# Mutational analysis of a nanobody against a colicin D immunity domain

A helical surface that interleaves nonpolar and charged side chains poses a chemical problem: a binder must cover the former without stripping water from the latter and leaving them unpaired. The site examined here, on the colicin D immunity protein domain-containing protein of Nitrospira sp., was of this kind. All structures and outcomes were predicted rather than measured, and real binding may differ.

Target sequence: MNYRTQLMKRIEALLSGQCSVEEFRENYYYYFLEEVPDDALDDDELYFFGDIQEMLDQTADDLDEEHRKHGWMSNEEYIAWVRKDLEAFLMGKYDPSGKEK

Starting nanobody (VHH): QVQLVESGGGLVQTGGSLRLSCAASGRTSDIGLSGWFRQAPGKEREFVSSIYRVPDLTFYANSVKGRFTISRDNAKNTVYLQMNSLKAEDTAVYYCAADDVASLDTDEPSVYDYWGQGTQVTVSS

Co-folded model of the target and the binder:
Amino acid sequence: MNYRTQLMKRIEALLSGQCSVEEFRENYYYYFLEEVPDDALDDDELYFFGDIQEMLDQTADDLDEEHRKHGWMSNEEYIAWVRKDLEAFLMGKYDPSGKEK
Amino acid sequence: QVQLVESGGGLVQTGGSLRLSCAASGRTSDIGLSGWFRQAPGKEREFVSSIYRVPDLTFYANSVKGRFTISRDNAKNTVYLQMNSLKAEDTAVYYCAADDVASLDTDEPSVYDYWGQGTQVTVSS
């Protein structure tokens, strides 16, 4: 099983509009945490795919000022953020130190 | 289960242009990465350009930046390489390549599972 390939396919489906953020939360979040072995990814991959998983916990359509102050984003903003993060990763410019702000 | 067929090669003078096409058939919805490589006689195959399906991101070898443009037409399952300002050093067999997913290190041939048979580009005086 190529776990990197399976994670990338799920991200591609989100960014191409083939699945919603809600579907992605069901399919990506669970898969990353429970199906991907700890040693299946190198450190850069682990940080990158993990960052995408962690931000789902701070993503919702129903945001108030308190959510925004703590870095929450809408589903639309999340998709844009994921696209930008993936582009950086594919270009070799991903910086995991920046994911915490 | 993907077949790739290159076309558009030929003989052209220095400074000229050619447009290569790579038509994909089979399970083309699975293609996440496409690329062009070239091989001159007596040399190893070298990276020319690559394009991701998602995101829409492109890469170029330094030797072709500004002269070559990779593009994709999803309706036709075809990837193109527009080659302008051609030089003698561009003479090679050009290969189209593809992979199922947006892999890293797109300049490495080993990343690509599918390959075309190649099309000859010859740039003369």

Residues were numbered sequentially along each chain, not by an antibody scheme. Initially, the binder's CDR2 loop lay against target Glu12, Leu15, Leu86, Glu87, Leu90 and Met91, while CDR3 reached target Arg4, Thr5, Met8, Glu12, Phe89 and Leu90. Each variant was derived from and compared with the parent sequence, meaning the best design up to that point.

## 1. P55V and A102S

Binder Pro55 in CDR2 had rested on target Leu86, Glu87 and Leu90, and binder Ala102 in CDR3 had made backbone hydrogen bonds to target Arg4 and Glu12. Given P55V and A102S, the variant was expected to far surpass the starting design in binding, and it became the parent sequence.

Ser102 added a side-chain hydrogen bond to Glu12 and met target Met8 and Leu90. Val55 retained Leu86 and Glu87, while binder Val54 gained a backbone bond to target Arg83. Pairing a hydroxyl with the carboxylate plausibly helped, although neither mutation was tested alone.

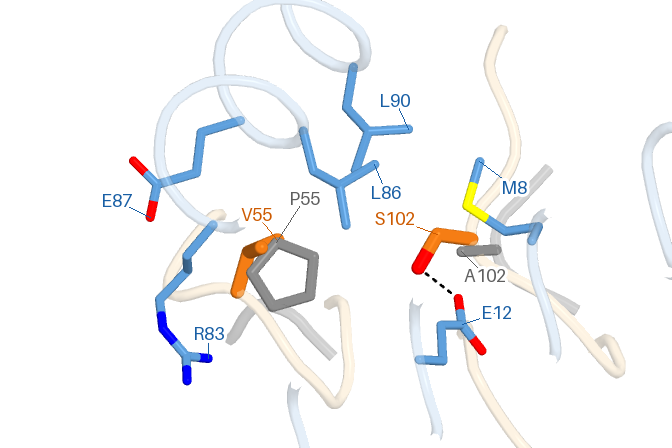
A102S and P55V, with old side chains in gray, new ones in orange, and target residues including Met8, Glu12, Leu86 and Glu87 in blue. In every panel, a dashed line is a polar contact in that particular model; some don't hold up in repeat predictions, and the text doesn't count them.

## 2. G32D, Y52Q, S102D and S103N

Binder Ser102 had bonded to target Glu12, which binder Gly32 in CDR1 only grazed. Binder Tyr52 and, marginally, Ser103 had touched target Leu90. The variant carrying G32D, Y52Q, S102D and S103N was predicted to lose much of its affinity.

No reliable binding arrangement emerged. Repulsion between Glu12 and two new carboxylates was one possible cause.

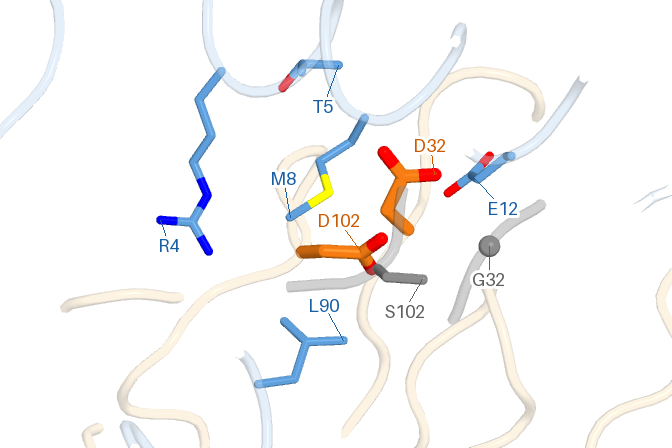
S102D and G32D, shown with target Arg4, Met8, Glu12 and Leu90.

## 3. L57Y

Binder Leu57 in CDR2 had lain against target Glu87 and Met91. The computed effect of L57Y on affinity was strongly detrimental.

Tyr57 contacted target Leu90 and Met91 and bonded to the backbone of target Tyr94, but the nanobody moved. Binder Ser102 lost target Met8 and Leu90, and binder Leu104 also lost Leu90. The larger ring apparently fitted only at the expense of CDR3 packing.

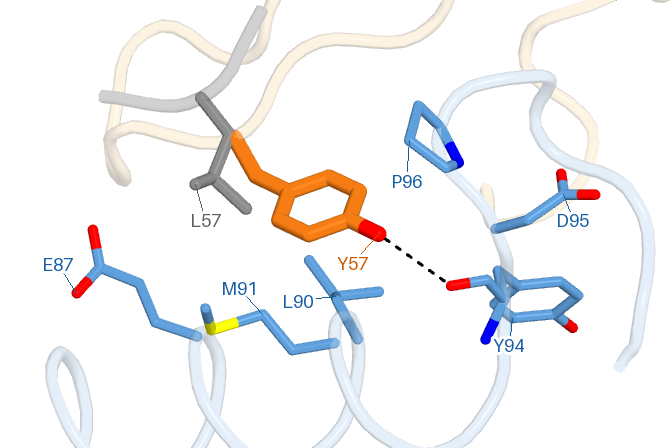
L57Y beside target Glu87, Leu90, Met91 and Tyr94.

## 4. G32R, L57Y, S102D and L104Y

Binder Gly32 and Ser102 had faced target Glu12, while the binder's Leu57 and Leu104 together had covered target Glu87, Phe89, Leu90 and Met91. Given G32R, L57Y, S102D and L104Y, the variant was expected to fall far short of the parent sequence in binding.

The complex was too uncertain to interpret. L57Y had already been unfavorable alone, and Asp102 may have added repulsion from Glu12.

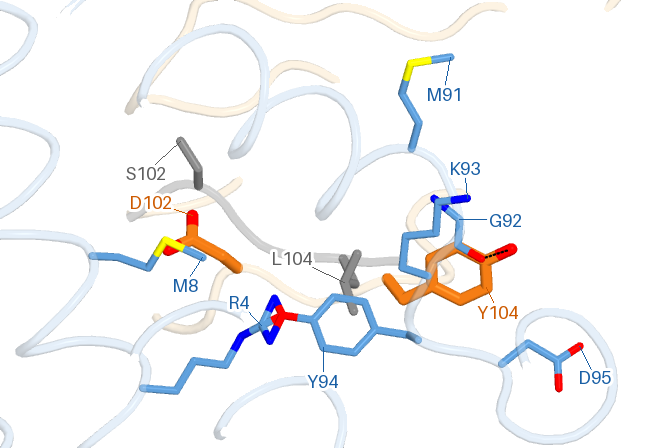
L104Y and S102D, shown with target Arg4, Met8, Met91 and Tyr94.

## 5. L104R

Binder Leu104 in CDR3 had made nonpolar contact with target Phe89 and Leu90. The L104R variant gained predicted affinity and became the parent sequence.

Arg104 kept both contacts and added salt bridges to target Asp44 and Glu45. Arginine probably suited this boundary because its aliphatic stem could cover nonpolar surface while its charged tip reached the acidic patch beyond.

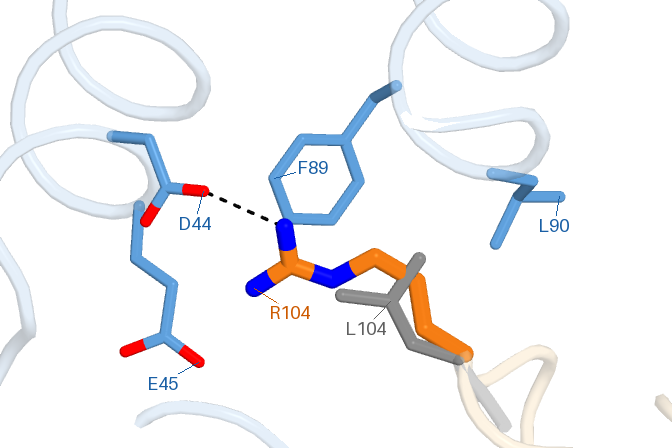
L104R with target Asp44, Glu45, Phe89 and Leu90.

## 6. G32S, D99E, S102T and T106S

Binder Gly32 had skimmed target Glu12, and binder Ser102 had bonded to it while touching target Leu90. The binder's Asp99 and Thr106 had lacked stable target contacts. The modelled effect of G32S, D99E, S102T and T106S on affinity was beneficial, and all four were carried forward.

Ser32 and Thr102 both hydrogen-bonded to Glu12, and Thr102 nestled among target Met8, Glu12, Leu86 and Leu90. Binder Asp100 gained a backbone bond to target Lys9, while binder Arg104 exchanged target Asp44 for Asp42. Since Glu99 and Ser106 remained unengaged, the new hydroxyl at 32 and methyl at 102 were the likelier contributors, though neither was isolated.

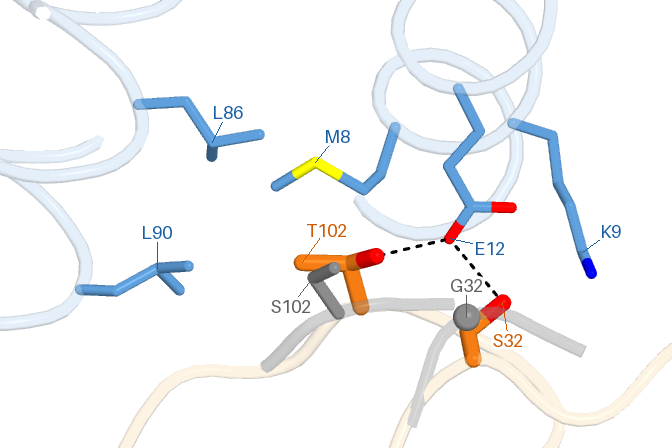
S102T and G32S among target Met8, Lys9, Glu12, Leu86 and Leu90.

## 7. R104L

Binder Arg104 had paired with target Asp42 and Glu45 and leaned on target Phe89. Given R104L, the variant was expected to bind less well than the parent sequence.

Leu104 touched target Phe89 and Lys93 but could form no salt bridges. New contacts from binder Phe47, Phe59 and Tyr60 to target Tyr94 apparently did not compensate, supporting a role for the positive charge.

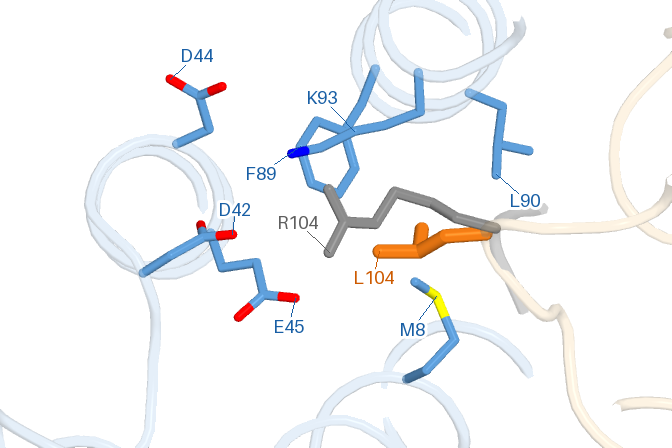
R104L near target Asp42, Glu45, Phe89 and Lys93.

## 8. S32F, V55A, T102W and S103P

Binder Ser32 and Thr102 had shared target Glu12, binder Val55 had covered target Leu86 and Glu87, and binder Ser103 had brushed target Leu90. The variant with S32F, V55A, T102W and S103P suffered a large predicted loss of affinity.

The nanobody was displaced, with both new aromatic residues meeting target Thr5 and neither bonding to Glu12. Ala55 made almost no contact, although Pro103 formed a backbone bond to target Tyr94. The space around Glu12 was probably too tight for such rings.

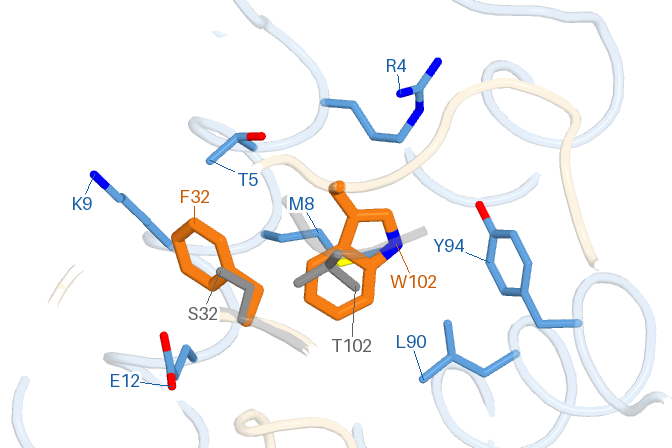
T102W and S32F near target Arg4, Thr5, Lys9 and Glu12, with the parent binder superimposed on the new pose.

## 9. D30E

Binder Asp30 in CDR1 had made only glancing contact with target Lys9. No appreciable effect on affinity was expected from D30E, and the parent sequence was retained.

Glu30 was equally peripheral, its extra methylene producing no salt bridge with the lysine.

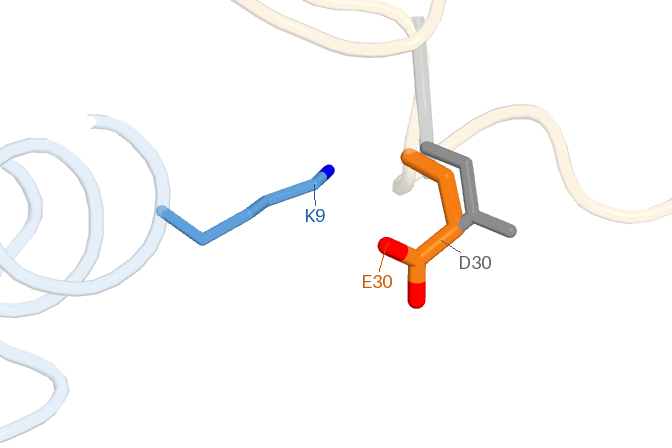
D30E beside target Lys9.

## 10. D100L

Binder Asp100 in CDR3 had bonded through its backbone to target Lys9. Given D100L, the variant was expected roughly to equal the parent sequence in binding, and it was not adopted.

Leu100 preserved the bond. A main-chain interaction presumably depended little on whether the side chain was acidic or nonpolar.

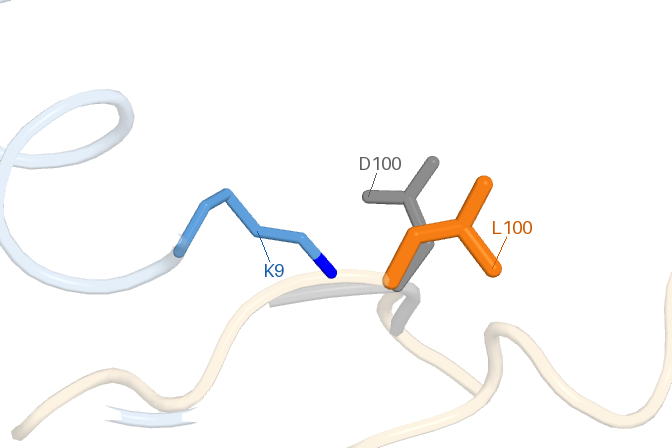
D100L beside target Lys9.

## 11. S32A and T102I

Binder Ser32 and Thr102 had each offered a hydroxyl to target Glu12. The variant combining S32A and T102I lost predicted affinity.

Both side-chain hydrogen bonds disappeared, as did the bond from binder Asp100 to target Lys9. Ile102 kept its backbone bond and its packing against target Met8, Glu12 and Leu90, though not Leu86. With so much packing preserved, the result suggested that one or both hydroxyls mattered.

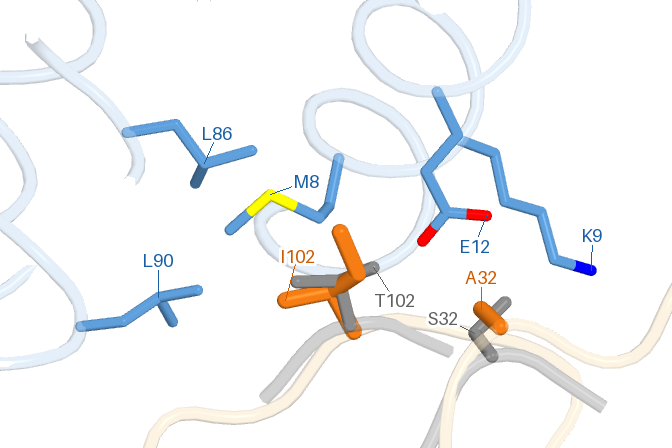
T102I and S32A among target Met8, Lys9, Glu12, Leu86 and Leu90.

## 12. D30S and V54E

Binder Val54 had sat against target Glu12 and Leu15, with a backbone bond to target Arg83, whereas binder Asp30 had scarcely reached target Lys9. The computed effect of D30S and V54E on affinity was severely detrimental.

The binder shifted, leaving Ser30 unengaged and Glu54 only grazing target Gln18, and binder Thr102 lost part of its packing. A carboxylate was probably ill suited to a position between an acid and a leucine, though D30S may have contributed.

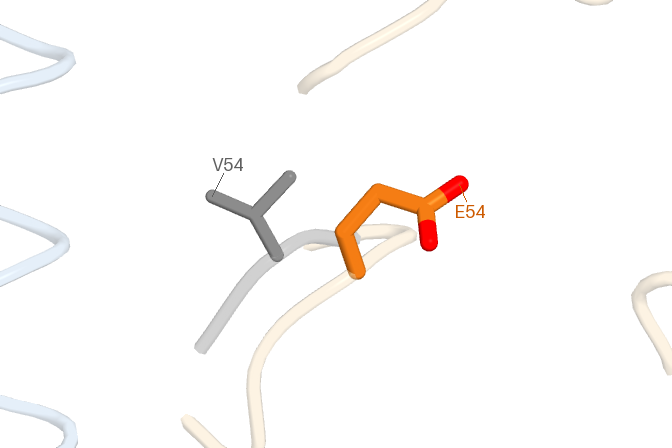
V54E, with the parent binder superimposed on the new pose and no target residue near enough to be drawn.

## 13. S32G, L57K, D100G and R104F

Binder Ser32 and Asp100 had bonded to target Glu12 and Lys9, respectively. Binder Leu57 had covered target Glu87, Leu90 and Met91, and binder Arg104 had engaged the acidic patch. Given S32G, L57K, D100G and R104F, the variant was expected to bind far more weakly than the parent sequence.

It could not be placed confidently on the target. Removing a hydroxyl, a nonpolar contact and the salt-bridging group together may have undermined several anchors at once.

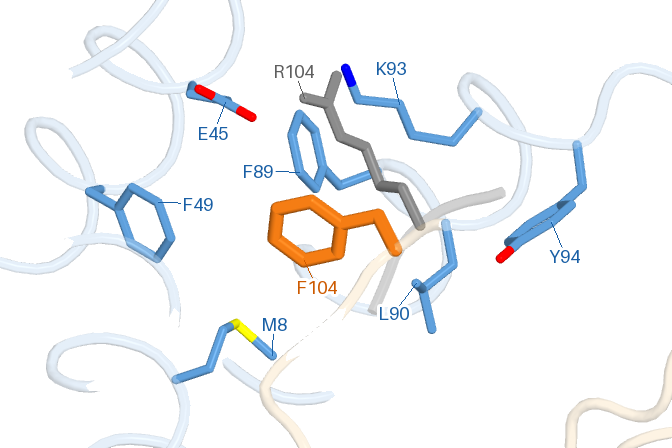
R104F, shown with target Glu45, Phe49, Phe89 and Leu90.

## 14. Y52M, R53L, V101A and R104M

Binder Tyr52 had contacted target Leu90, and binder Arg53 had lightly touched target Glu12 and Ser16. Binder Val101 had covered target Thr5 and Met8, with binder Arg104 at the acidic patch. The variant bearing Y52M, R53L, V101A and R104M was predicted to lose affinity sharply.

In an altered orientation, Met52 retained Leu90, Leu53 had no stable partner and Ala101 moved to target Lys9. Met104 packed widely, including against target Phe89 and Leu90, but formed no salt bridges. Broader contact there seemingly could not offset the combined losses.

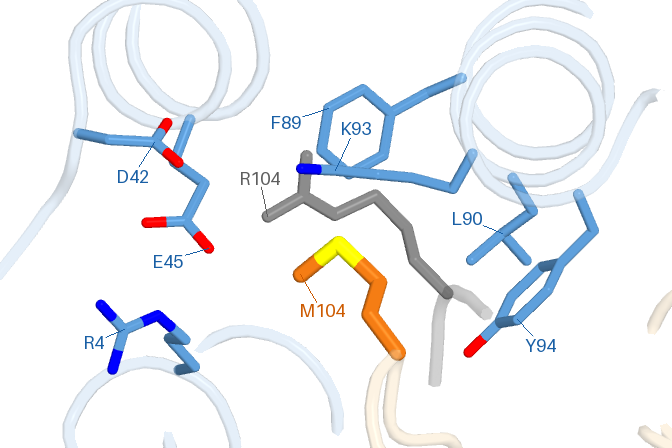
R104M among target Asp42, Glu45, Phe89, Leu90 and Tyr94.

## 15. R53E and F59I

In CDR2, binder Arg53 had bordered target Glu12 and Ser16, and binder Phe59 had rested on target Met91. The expected effect of R53E and F59I on affinity was detrimental.

Glu53 found no lasting contact, and Ile59 hardly reached Met91. Binder Thr102 lost target Leu86, although binder Arg104 regained target Asp44. Either poorer coverage of the methionine or negative charge near Glu12 could have been responsible.

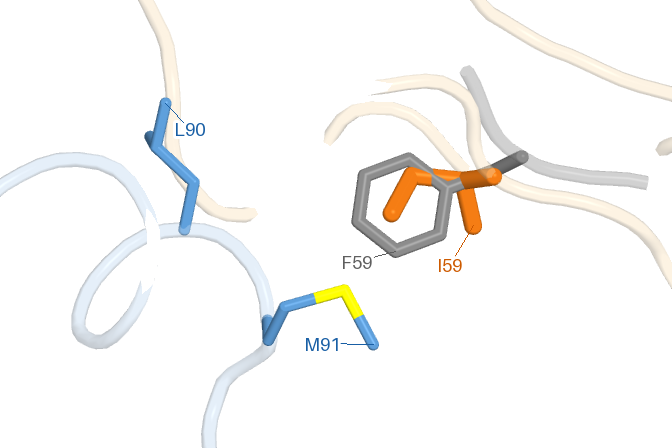
F59I beside target Leu90 and Met91.

## 16. R53L and R104S

Binder Arg53 had lain loosely beside target Glu12 and Ser16, whereas binder Arg104 had held target Asp42, Glu45 and Phe89. Given R53L and R104S, the variant was expected to fall far below the parent sequence in binding.

The nanobody repositioned, with Leu53 unengaged and Ser104 touching only target Lys93. Unlike leucine at 104, serine gave up Phe89 as well as the salt bridges, which may explain the larger decline, although R53L was not tested separately.

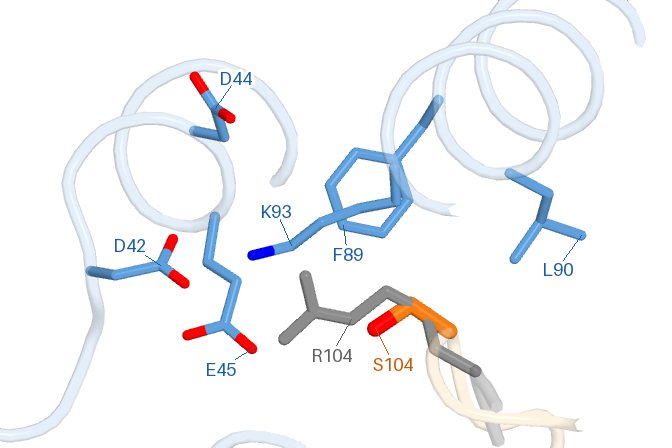
R104S near target Asp42, Glu45, Phe89 and Lys93.

## 17. T102Y and S103L

Binder Thr102 had bonded to target Glu12 amid target Met8, Leu86 and Leu90, the last of which binder Ser103 just reached. The variant with T102Y and S103L lost a great deal of computed affinity.

Tyr102 and Leu103 made only faint contacts, and binder Asp100 lost its bond to target Lys9. Although tyrosine also bears a hydroxyl, its ring probably could not fit where threonine had.

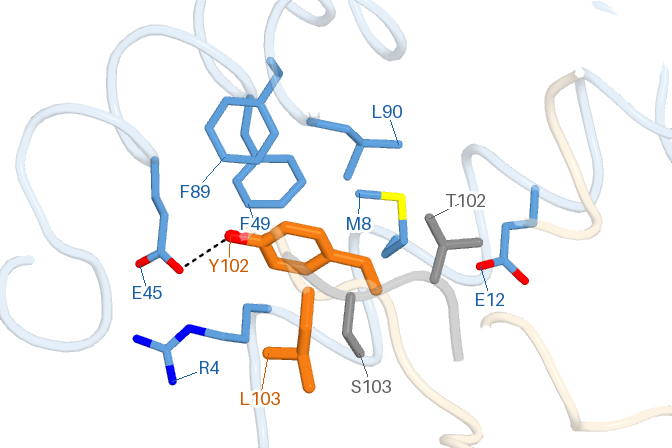
T102Y and S103L, shown with target Met8, Glu12, Phe89 and Leu90.

## 18. S32Y, V55R, V101Q and T102S

Binder Ser32 and Thr102 had bonded to target Glu12. Binder Val55 had covered target Leu86 and Glu87, and binder Val101 had covered target Thr5 and Met8. The predicted effect of S32Y, V55R, V101Q and T102S on affinity was heavily detrimental.

No dependable geometry was obtained, so contacts could not explain the result. Because earlier parent sequences had accommodated Ser102, bulk at 32 and the replacement of both valines were the more plausible causes.

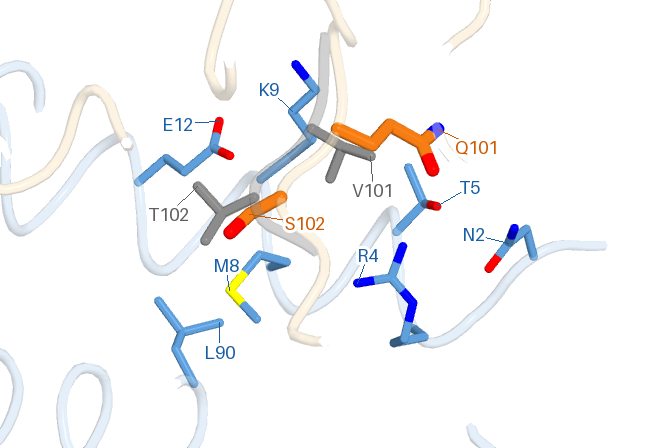
T102S and V101Q near target Thr5, Met8, Glu12 and Leu90, with the variant superimposed on the parent's pose.

## The resulting design and the preferences of the site

Variant 6 was the best overall and was predicted to bind far better than the starting nanobody, through a confidently modelled interface. It differed from the start by G32S, P55V, D99E, A102T, L104R and T106S.

Final sequence: QVQLVESGGGLVQTGGSLRLSCAASGRTSDISLSGWFRQAPGKEREFVSSIYRVVDLTFYANSVKGRFTISRDNAKNTVYLQMNSLKAEDTAVYYCAAEDVTSRDSDEPSVYDYWGQGTQVTVSS

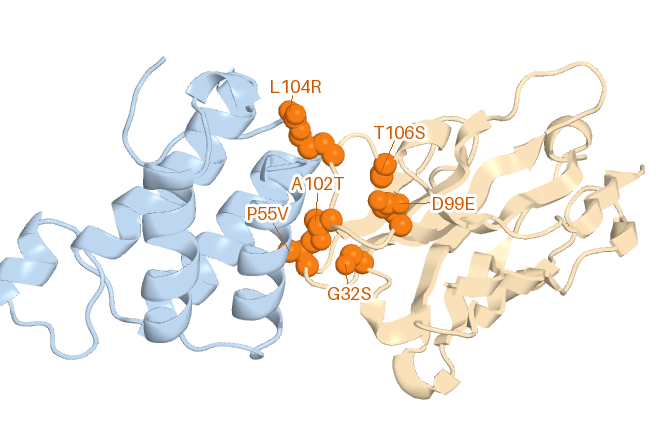
The final complex, with the target in pale blue, the binder in pale orange, and side chains differing from the start as orange spheres.

The predictions favored small hydroxyl-bearing residues around target Glu12: serine at binder position 32 and threonine at 102, where it also packed against target Met8, Leu86 and Leu90. This evidence came entirely from combined mutations. The preference for arginine over leucine at binder position 104 was established by single mutations in both directions, and pointed to a long cation spanning target Phe89 and the acidic patch around Glu45.

Nonpolar packing carried much of the remaining interface. The binder's Val54, Val55 and Val101 supplied compact side chains, while its Tyr52, Leu57 and Phe59 covered target Leu90 and Met91. Binder positions 30 and 100 tolerated the single mutations tried.

The predictions disfavored tyrosine at binder position 57 and removal of the charge at 104, along with combinations that put aromatic or acidic residues at 32 and 102 or an acid at 54. Extra contacts with target Tyr94 never made up for disturbing the central interface. Overall, the models favored a binder that covered the nonpolar surface closely and met the target's carboxylates with short hydrogen-bond donors at Glu12 and a positive charge at the acidic patch.